Scientist: The target is a Rap1a immunity protein domain-containing protein from an unclassified Colwellia, possibly just one domain of it: MKILIFLALLSAPFFSQATDTASDLLSDCQAVLDYTDLGQKPKMTPFTACVSYIQGVIDVSTLYSADEFKTPGTLRYCVPNESTNLQIIRVFMKYAKDNPHRLHAPRGAILVLSLQNSFPCKA

The starting design is a 74-residue minibinder: MSKKERLEIIKEAVNEKMEELIENPEDPELIKAGEKAAEILAKIIAEEEDEEAVAQLQELLQELKALIITPKNN

Predicted complex (target, then binder):
């Protein structure tokens, strides 16, 4: 009995630790839209995961004006200073829903593609 | 006061601020108060030695920050 309980505790935590996908980000960011658009009390875990991830990507975009980081043009996007996190979430959500064949890809790659599509850097 | 009781008091105070923001997310005074609460919570976390308490308070801080920066659209 006690040995079986011990072994069960050791095996429980090894579900997949693969990189989160665009599907996962889509699901998390739906909790934001459920709050902002439908007035639902936010499900704080997915809500916070979406907002924190989007904010991190926006923060990284400030590096594109800094020559010391030498960001390749193929990775750049040019989000206007006036844009809100909610606007960026809406841009991503539309792109992901319009491109279901990309939902298995890493969330960061698909987020960047969506931002490049909506906010291309001027030549 | 026990460490557990202090932790629950901090969590309750922060949760109360989050509830105010959820109900009035675009009120600039509530946003400012939320930002101040986040600043105070970050200082409390920096001084906390109990790893479990730090983890719980960091999660709460992340939730509060997310509410501050995601106002409802008109």

Where do they meet?

Colleague: Everything here, structures and outcomes alike, is computed rather than measured. The binder's third helix lies across the target's helical residues Met44, Phe47, Thr48 and Val51, with its tail reaching Leu86. Its first helix meets the target's Tyr35 and the loop residue Pro42. Each trial is compared with the parent, the best design so far.

Scientist: What happens with Glu63→Lys and Leu67→Gln in the binder's third helix?

Colleague: They are expected to hurt. Glu63 rests against the target's Met44 and Thr48, and Leu67 against Met44 and Phe47. The variant has no reliable placement. Reversing a charge or putting an amide against a greasy patch could each be responsible.

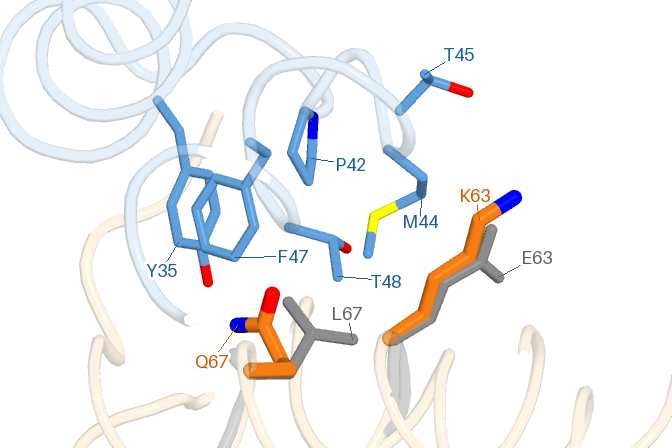
Leu67→Gln and Glu63→Lys on the parent's pose near Met44, Phe47 and Thr48, with old side chains gray, new ones orange and target residues blue. These views use one predicted model apiece and draw its polar contacts as dashes; the description keeps to bonds found in a majority of the models.

Scientist: And Ile22→Asp with Gln62→Leu?

Colleague: That pair is predicted to weaken binding. Ile22, in the first helix, touches the target's Pro42 and makes a backbone hydrogen bond to Tyr35. Gln62, in the third, contacts Thr48 and hydrogen-bonds to Ser52. The new arrangement is uncertain, but aspartate is a poor nonpolar partner, and leucine's side chain cannot hydrogen-bond.

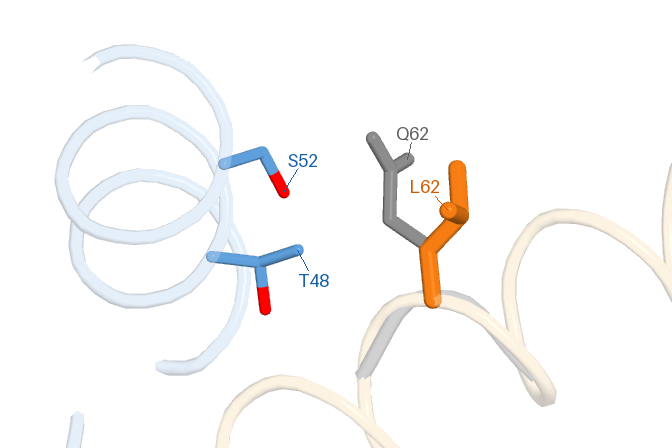
Gln62→Leu on the parent's pose, beside the target's Thr48 and Ser52.

Scientist: What about Leu67→Tyr alone?

Colleague: A predicted loss, with no dependable docking. Leucine sits against the target's Met44 and Phe47, where a rigid ring with a polar tip may fit less well.

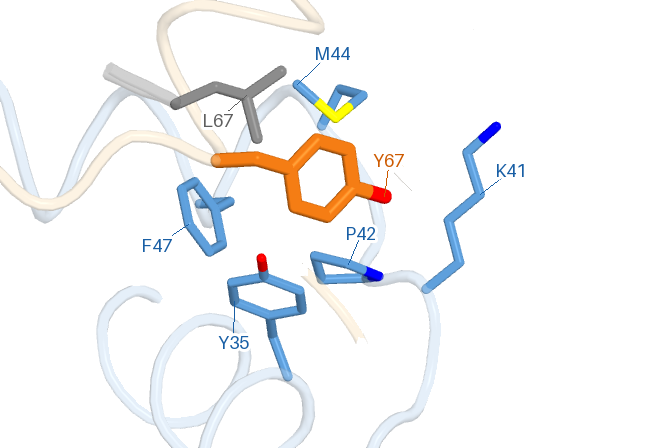
Leu67→Tyr near the target's Pro42, Met44 and Phe47.

Scientist: Leu21→Met, in the first helix?

Colleague: It is computed to be unfavorable, and the binder's position becomes uncertain. Leu21 only grazes the target's Tyr35, so the contacts don't explain this.

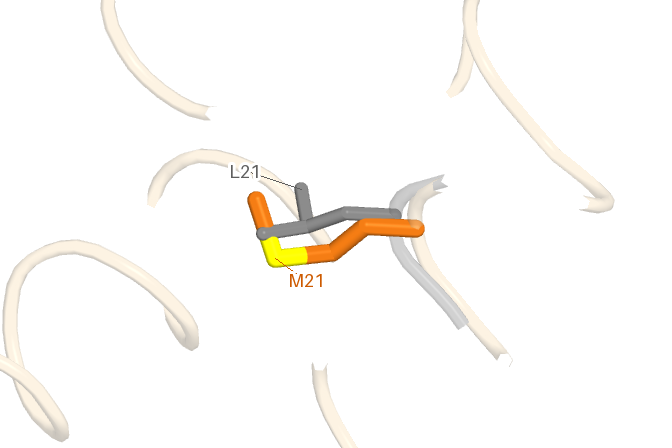
Leu21→Met, with no target residue close enough to draw.

Scientist: How does Gln62→Glu fare?

Colleague: It is expected to hurt, and no clear pose emerges. Glutamate keeps the shape that meets the target's Thr48, but cannot donate a hydrogen bond to Ser52. At this side-chain length, a charge may sit badly.

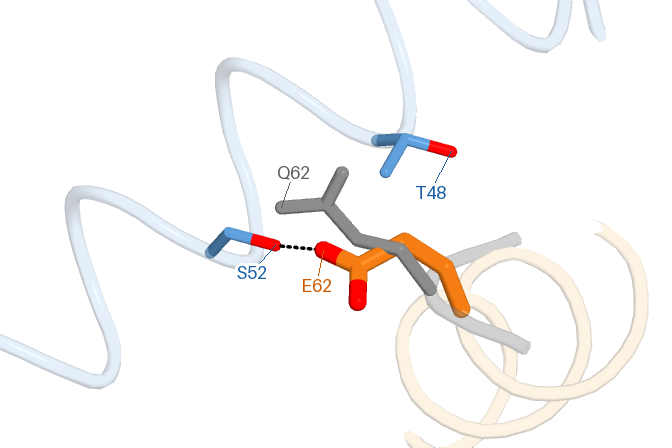
Gln62→Glu beside the target's Thr48 and Ser52.

Scientist: Take Glu63→Lys with Pro71→Gly.

Colleague: The prediction is weaker binding, without a trustworthy placement. Lysine replaces the residue against the target's Met44 and Thr48. Pro71, late in the third helix, just brushes Thr36 and Leu86, and glycine could loosen the backbone there. Their effects can't be separated.

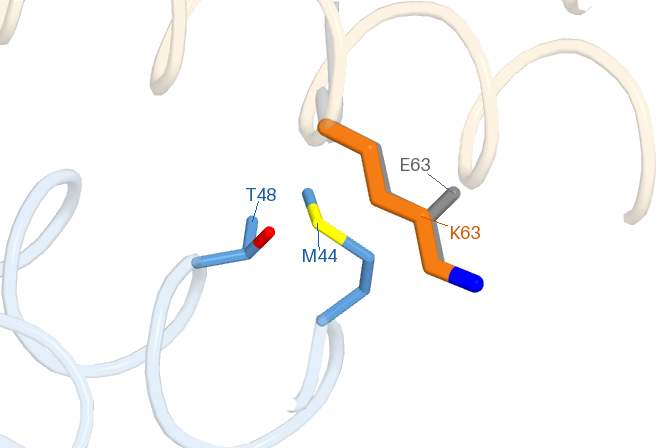
Glu63→Lys on the parent's pose, near the target's Met44 and Thr48.

Scientist: And simply Glu63→Ala?

Colleague: That is a predicted loss too, with no settled complex. A methyl group probably cannot cover the target's Met44 and Thr48 as glutamate does.

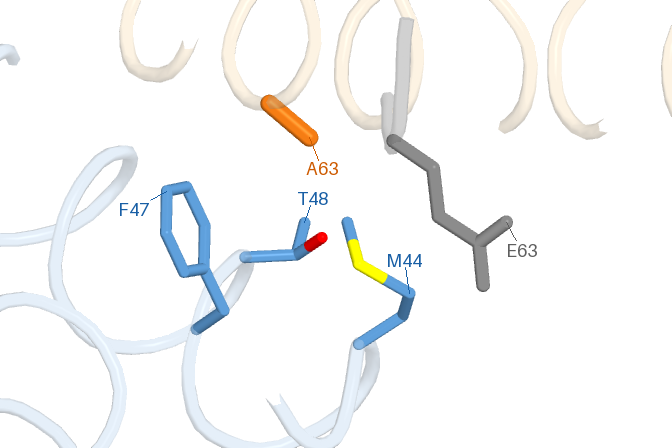
Glu63→Ala near the target's Met44, Phe47 and Thr48.

Scientist: What do Ile22→Leu and Asn73→Tyr do?

Colleague: Predicted binding is about unchanged, so the parent stays. Leu22 keeps the backbone hydrogen bond and the contact with the target's Pro42, and also leans on Tyr35. In the tail, Tyr73 trades Leu86 for Glu82 and Thr84. The binder shifts, gaining backbone hydrogen bonds to Asn85 and Leu86, while Gln62 leaves Thr48 and Ser52 and Thr70 leaves Phe47. These changes seem to cancel.

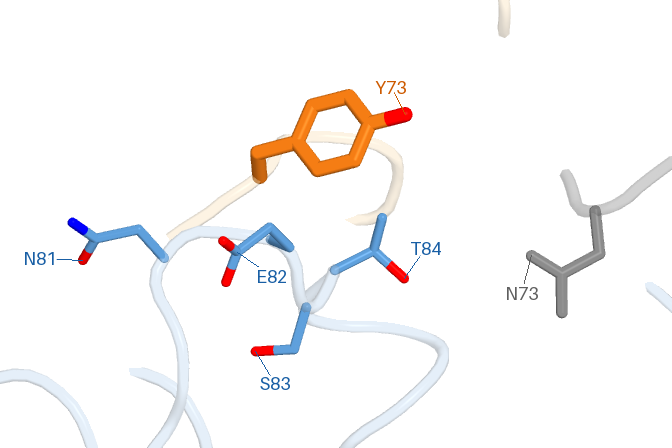
Asn73→Tyr near the target's Glu82 and Thr84, with the old binder laid onto the new pose.

Scientist: Ala66→Trp with Lys72→Tyr?

Colleague: They are computed to be unfavorable, and the docking is unresolved. Ala66, mid-helix, nestles against the target's Phe47, Thr48 and Val51, where tryptophan probably lacks room. Lys72's contacts with Tyr35 and Thr36 are also at stake.

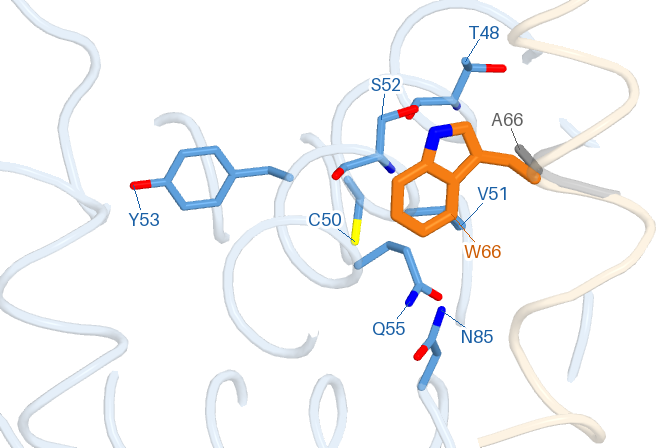
Ala66→Trp on the parent's pose, near the target's Thr48, Val51 and Ser52.

Scientist: What about Gln62→Asp with Pro71→Val?

Colleague: A large predicted gain, and this becomes the parent. Asp62 gives up the hydrogen bond to the target's Ser52 and only skims Thr48, while Val71 brushes Tyr35. Ile69 picks up Asn85, and Leu67 leaves Met44 and Phe47. Those contacts hardly explain the gain. Valine restores a backbone NH that proline lacks, which might let the helix end settle, but neither edit is tested alone.

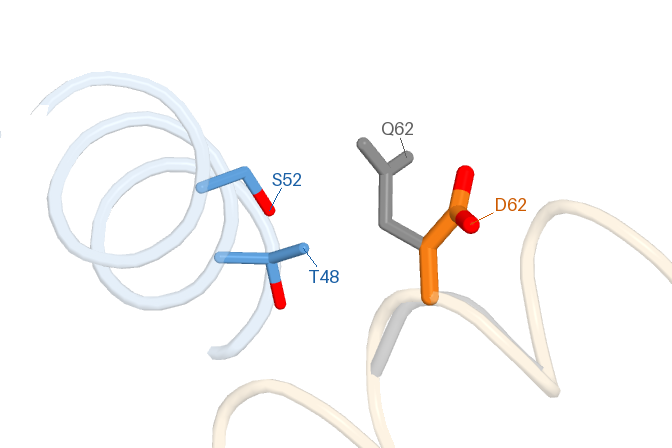
Gln62→Asp beside the target's Thr48 and Ser52.

Scientist: On that parent, Glu19→Arg and Leu21→Arg?

Colleague: These first-helix edits are predicted to weaken binding sharply, leaving no credible pose. Glu19 forms a salt bridge with the target's Lys41, which arginine would be expected to repel. Leu21 hardly reaches Tyr35, though a charge there could disturb the binder's own packing.

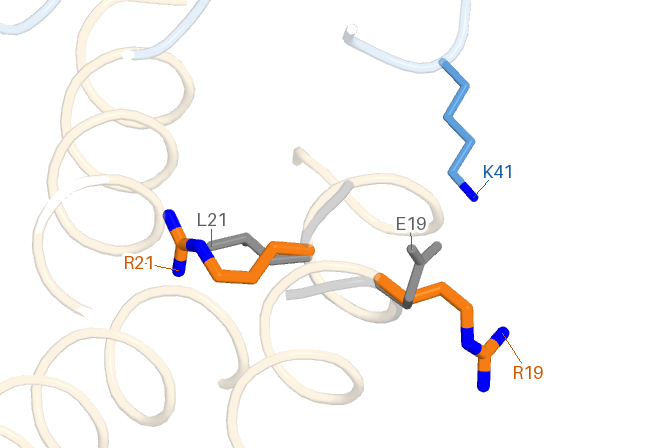
Glu19→Arg and Leu21→Arg on the parent's pose, with the target's Lys41.

Scientist: How about Glu63→His?

Colleague: It is expected to help, and it is carried forward. In this parent, Glu63 contacts only the target's Met44. Histidine keeps that contact and adds a hydrogen bond to Thr48. Its compact ring plausibly suits both neighbors, offering a flat face to methionine and a nitrogen to threonine's hydroxyl.

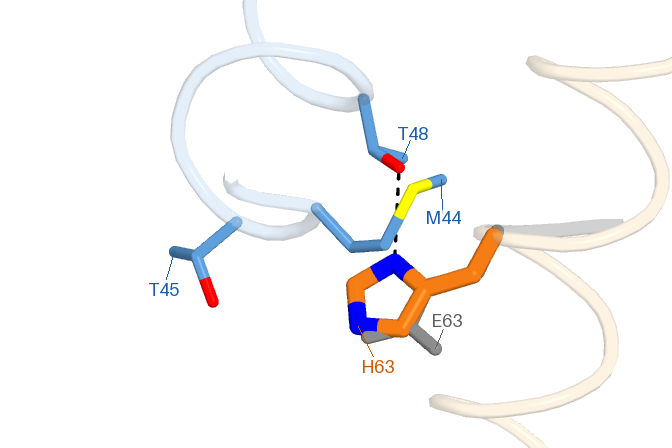
Glu63→His near the target's Met44, Thr45 and Thr48.

Scientist: Then Glu59→Tyr with His63→Tyr?

Colleague: A predicted loss. Glu59, in the third helix, scarcely meets the target's Thr45, whereas Tyr59 hydrogen-bonds to it and touches Met44. Tyr63 lies against Pro42, Met44 and Phe47 and bonds to Pro42's backbone. However, the Thr48 hydrogen bond disappears and the binder shifts, which may outweigh the additions.

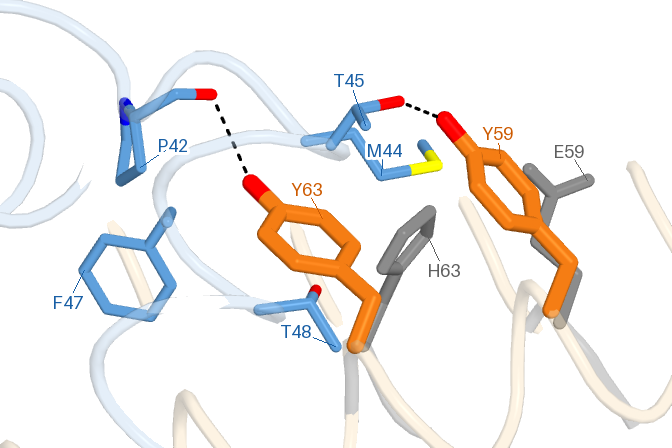
His63→Tyr and Glu59→Tyr near the target's Pro42, Met44, Thr45 and Thr48.

Scientist: What of the loop edits Pro25→Glu and Asn73→Asp?

Colleague: Together they are expected to hurt. The old residues only graze the target's Tyr35 and Thr84, respectively. Glu25 hydrogen-bonds to Tyr35, while Asp73 touches Thr84 and Leu86 and bonds to the backbone of Asn85 and Leu86. Thr70 gains Tyr35 and Asn74 gains Thr36, but Ile22 loses its packing against Tyr35. The contacts give no clear reason for the loss.

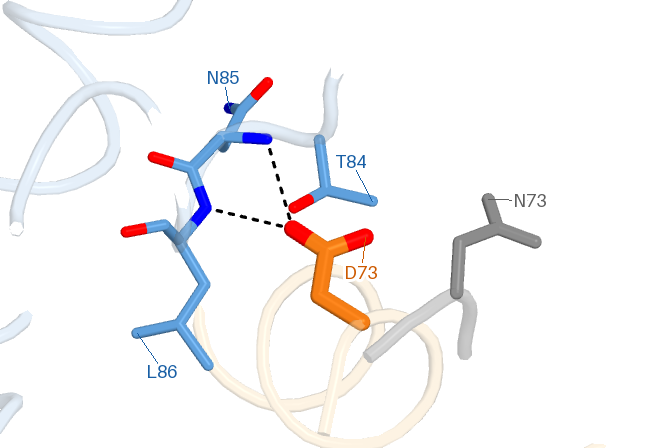
Asn73→Asp beside the target's Thr84, Asn85 and Leu86.

Scientist: Ile69→Tyr and Thr70→Tyr, in the third helix?

Colleague: The pair is computed to be unfavorable. Tyr69 keeps the target's Val51 and Asn85 and adds Gln55. Tyr70 spreads from Phe47 to Val32, Tyr35 and Val51, and hydrogen-bonds to Thr36. Although other binder residues gain contacts too, Ala66 loses Phe47, so the rings may prop the helix away from its close fit.

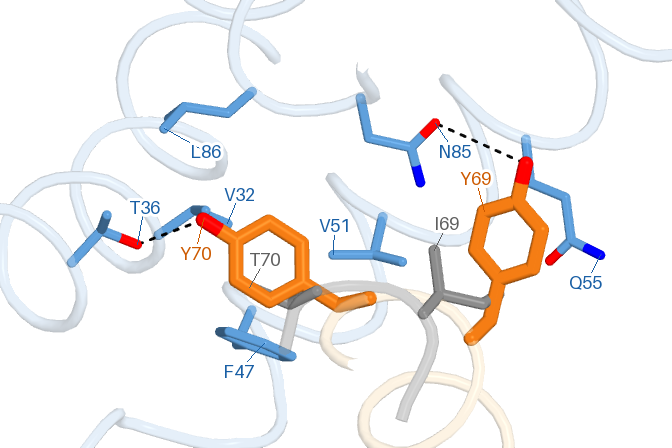
Thr70→Tyr and Ile69→Tyr among the target's Val32, Thr36, Phe47, Val51 and Gln55.

Scientist: And Asp62→Phe with Ile69→Thr?

Colleague: A large predicted loss, with no reliable placement. Phenylalanine adds bulk where Asp62 only skims the target's Thr48. Threonine offers less nonpolar surface where Ile69 meets Val51 and Asn85. Either could matter.

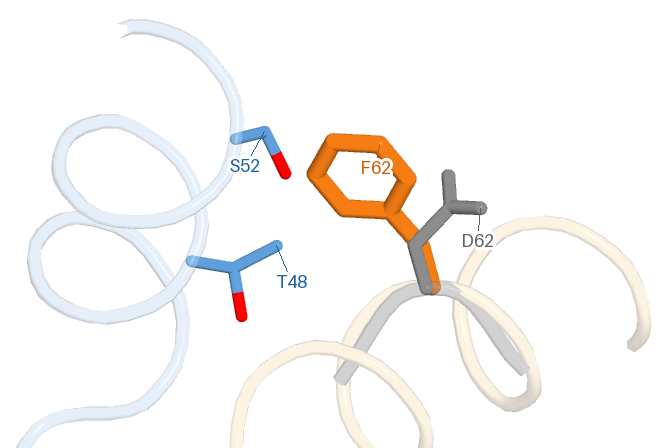
Asp62→Phe on the parent's pose, near the target's Thr48 and Ser52.

Scientist: What about Pro25→Gly with His63→Tyr?

Colleague: Binding is predicted to weaken. Gly25 loses proline's faint contact with the target's Tyr35. Tyr63 again reaches Pro42, Met44 and Phe47 at the expense of the Thr48 hydrogen bond, while Glu59, Leu67 and Ile69 gain contacts. The repeat suggests that bond matters, though Tyr63 never appears alone.

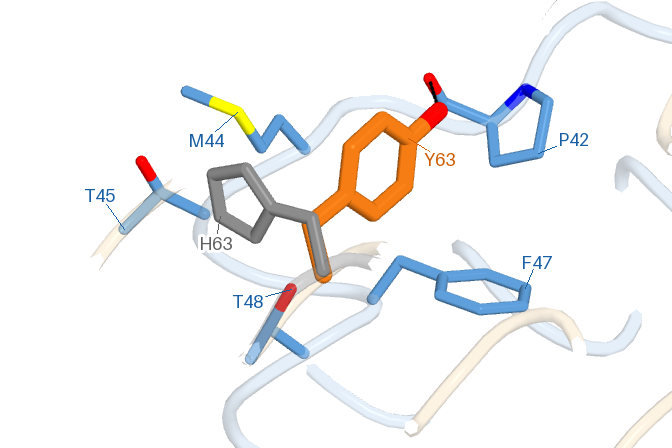
His63→Tyr near the target's Pro42, Met44, Phe47 and Thr48.

Scientist: Glu59→Arg with Ala66→Lys?

Colleague: They are expected to hurt badly, and the complex is left undefined. Glu59 has only a glancing contact with the target's Thr45. The likelier problem is a long, charged lysine in alanine's snug spot against Phe47, Thr48 and Val51, though that isn't isolated.

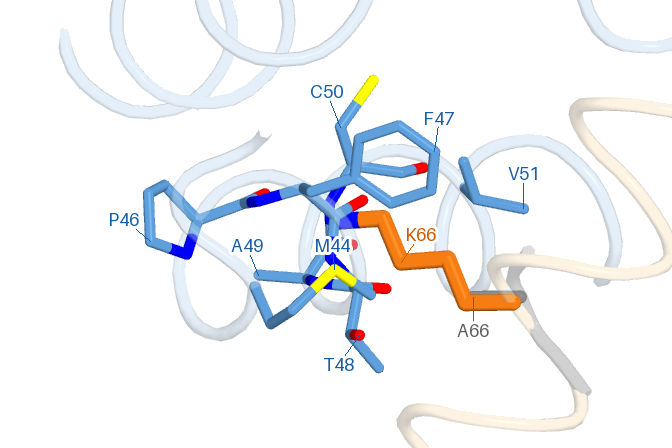
Ala66→Lys on the parent's pose, near the target's Phe47, Thr48 and Val51.

Scientist: And Ala66→Leu with Thr70→Arg?

Colleague: That is computed to be strongly unfavorable, with no convincing pose. Even nonpolar leucine may be too big for Ala66's spot, and arginine brings length and charge where Thr70 meets the target's Phe47.

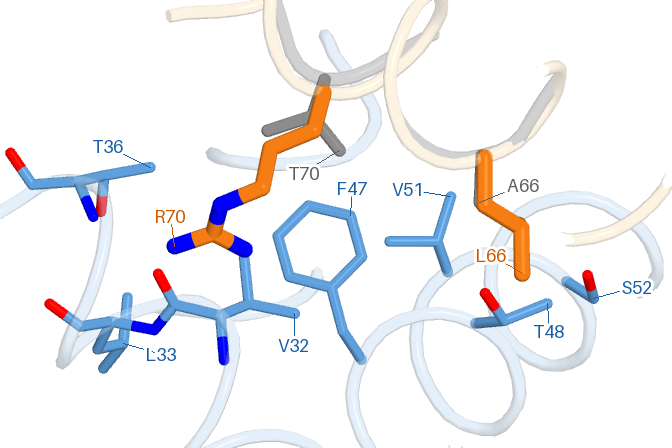
Ala66→Leu and Thr70→Arg on the parent's pose, near the target's Thr36, Phe47, Thr48 and Val51.

Scientist: Which design comes out best overall?

Colleague: The one carrying Gln62→Asp, Pro71→Val and Glu63→His. It has a confidently modelled interface and is a large predicted gain over the start: MSKKERLEIIKEAVNEKMEELIENPEDPELIKAGEKAAEILAKIIAEEEDEEAVAQLQELLDHLKALIITVKNN

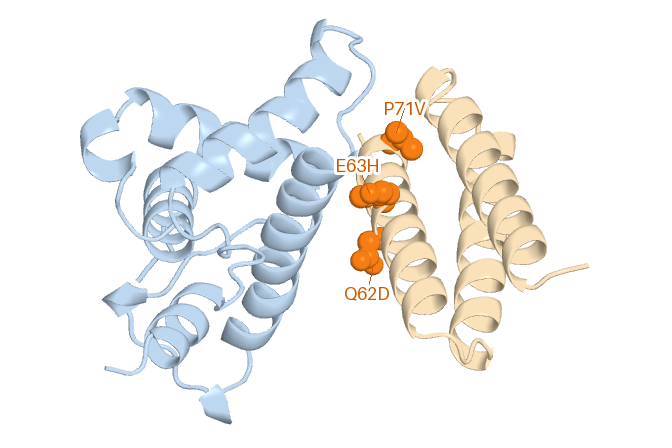
The whole final complex, with the target pale blue, the binder pale orange and side chains that differ from the start as orange spheres.

Scientist: So what does this target want from a binder?

Colleague: The predictions favor a helix lying close against the target's Met44, Phe47, Thr48 and Val51. On the binder, that means histidine at 63 to touch Met44 and hydrogen-bond to Thr48, a small alanine at 66, nonpolar Ile69 against Val51 and Asn85, and compact Thr70 against Phe47. Asp62 and Val71 are favored as a pair, despite their light contacts.

Around that center, the binder's Glu19 supplies a negative charge for the target's Lys41, nonpolar Ile22 meets Tyr35 and Pro42, and Asn74 hydrogen-bonds to Thr84 and rests against Leu86.

The predictions disfavor alanine at 63 and tyrosine at 67. They also argue against larger residues at 66, tyrosine at 63, 69 or 70, and positive charge at 19 or 63, although that evidence comes from paired edits. Extra contacts alone are no guide, since several variants add them and still have weaker predicted binding.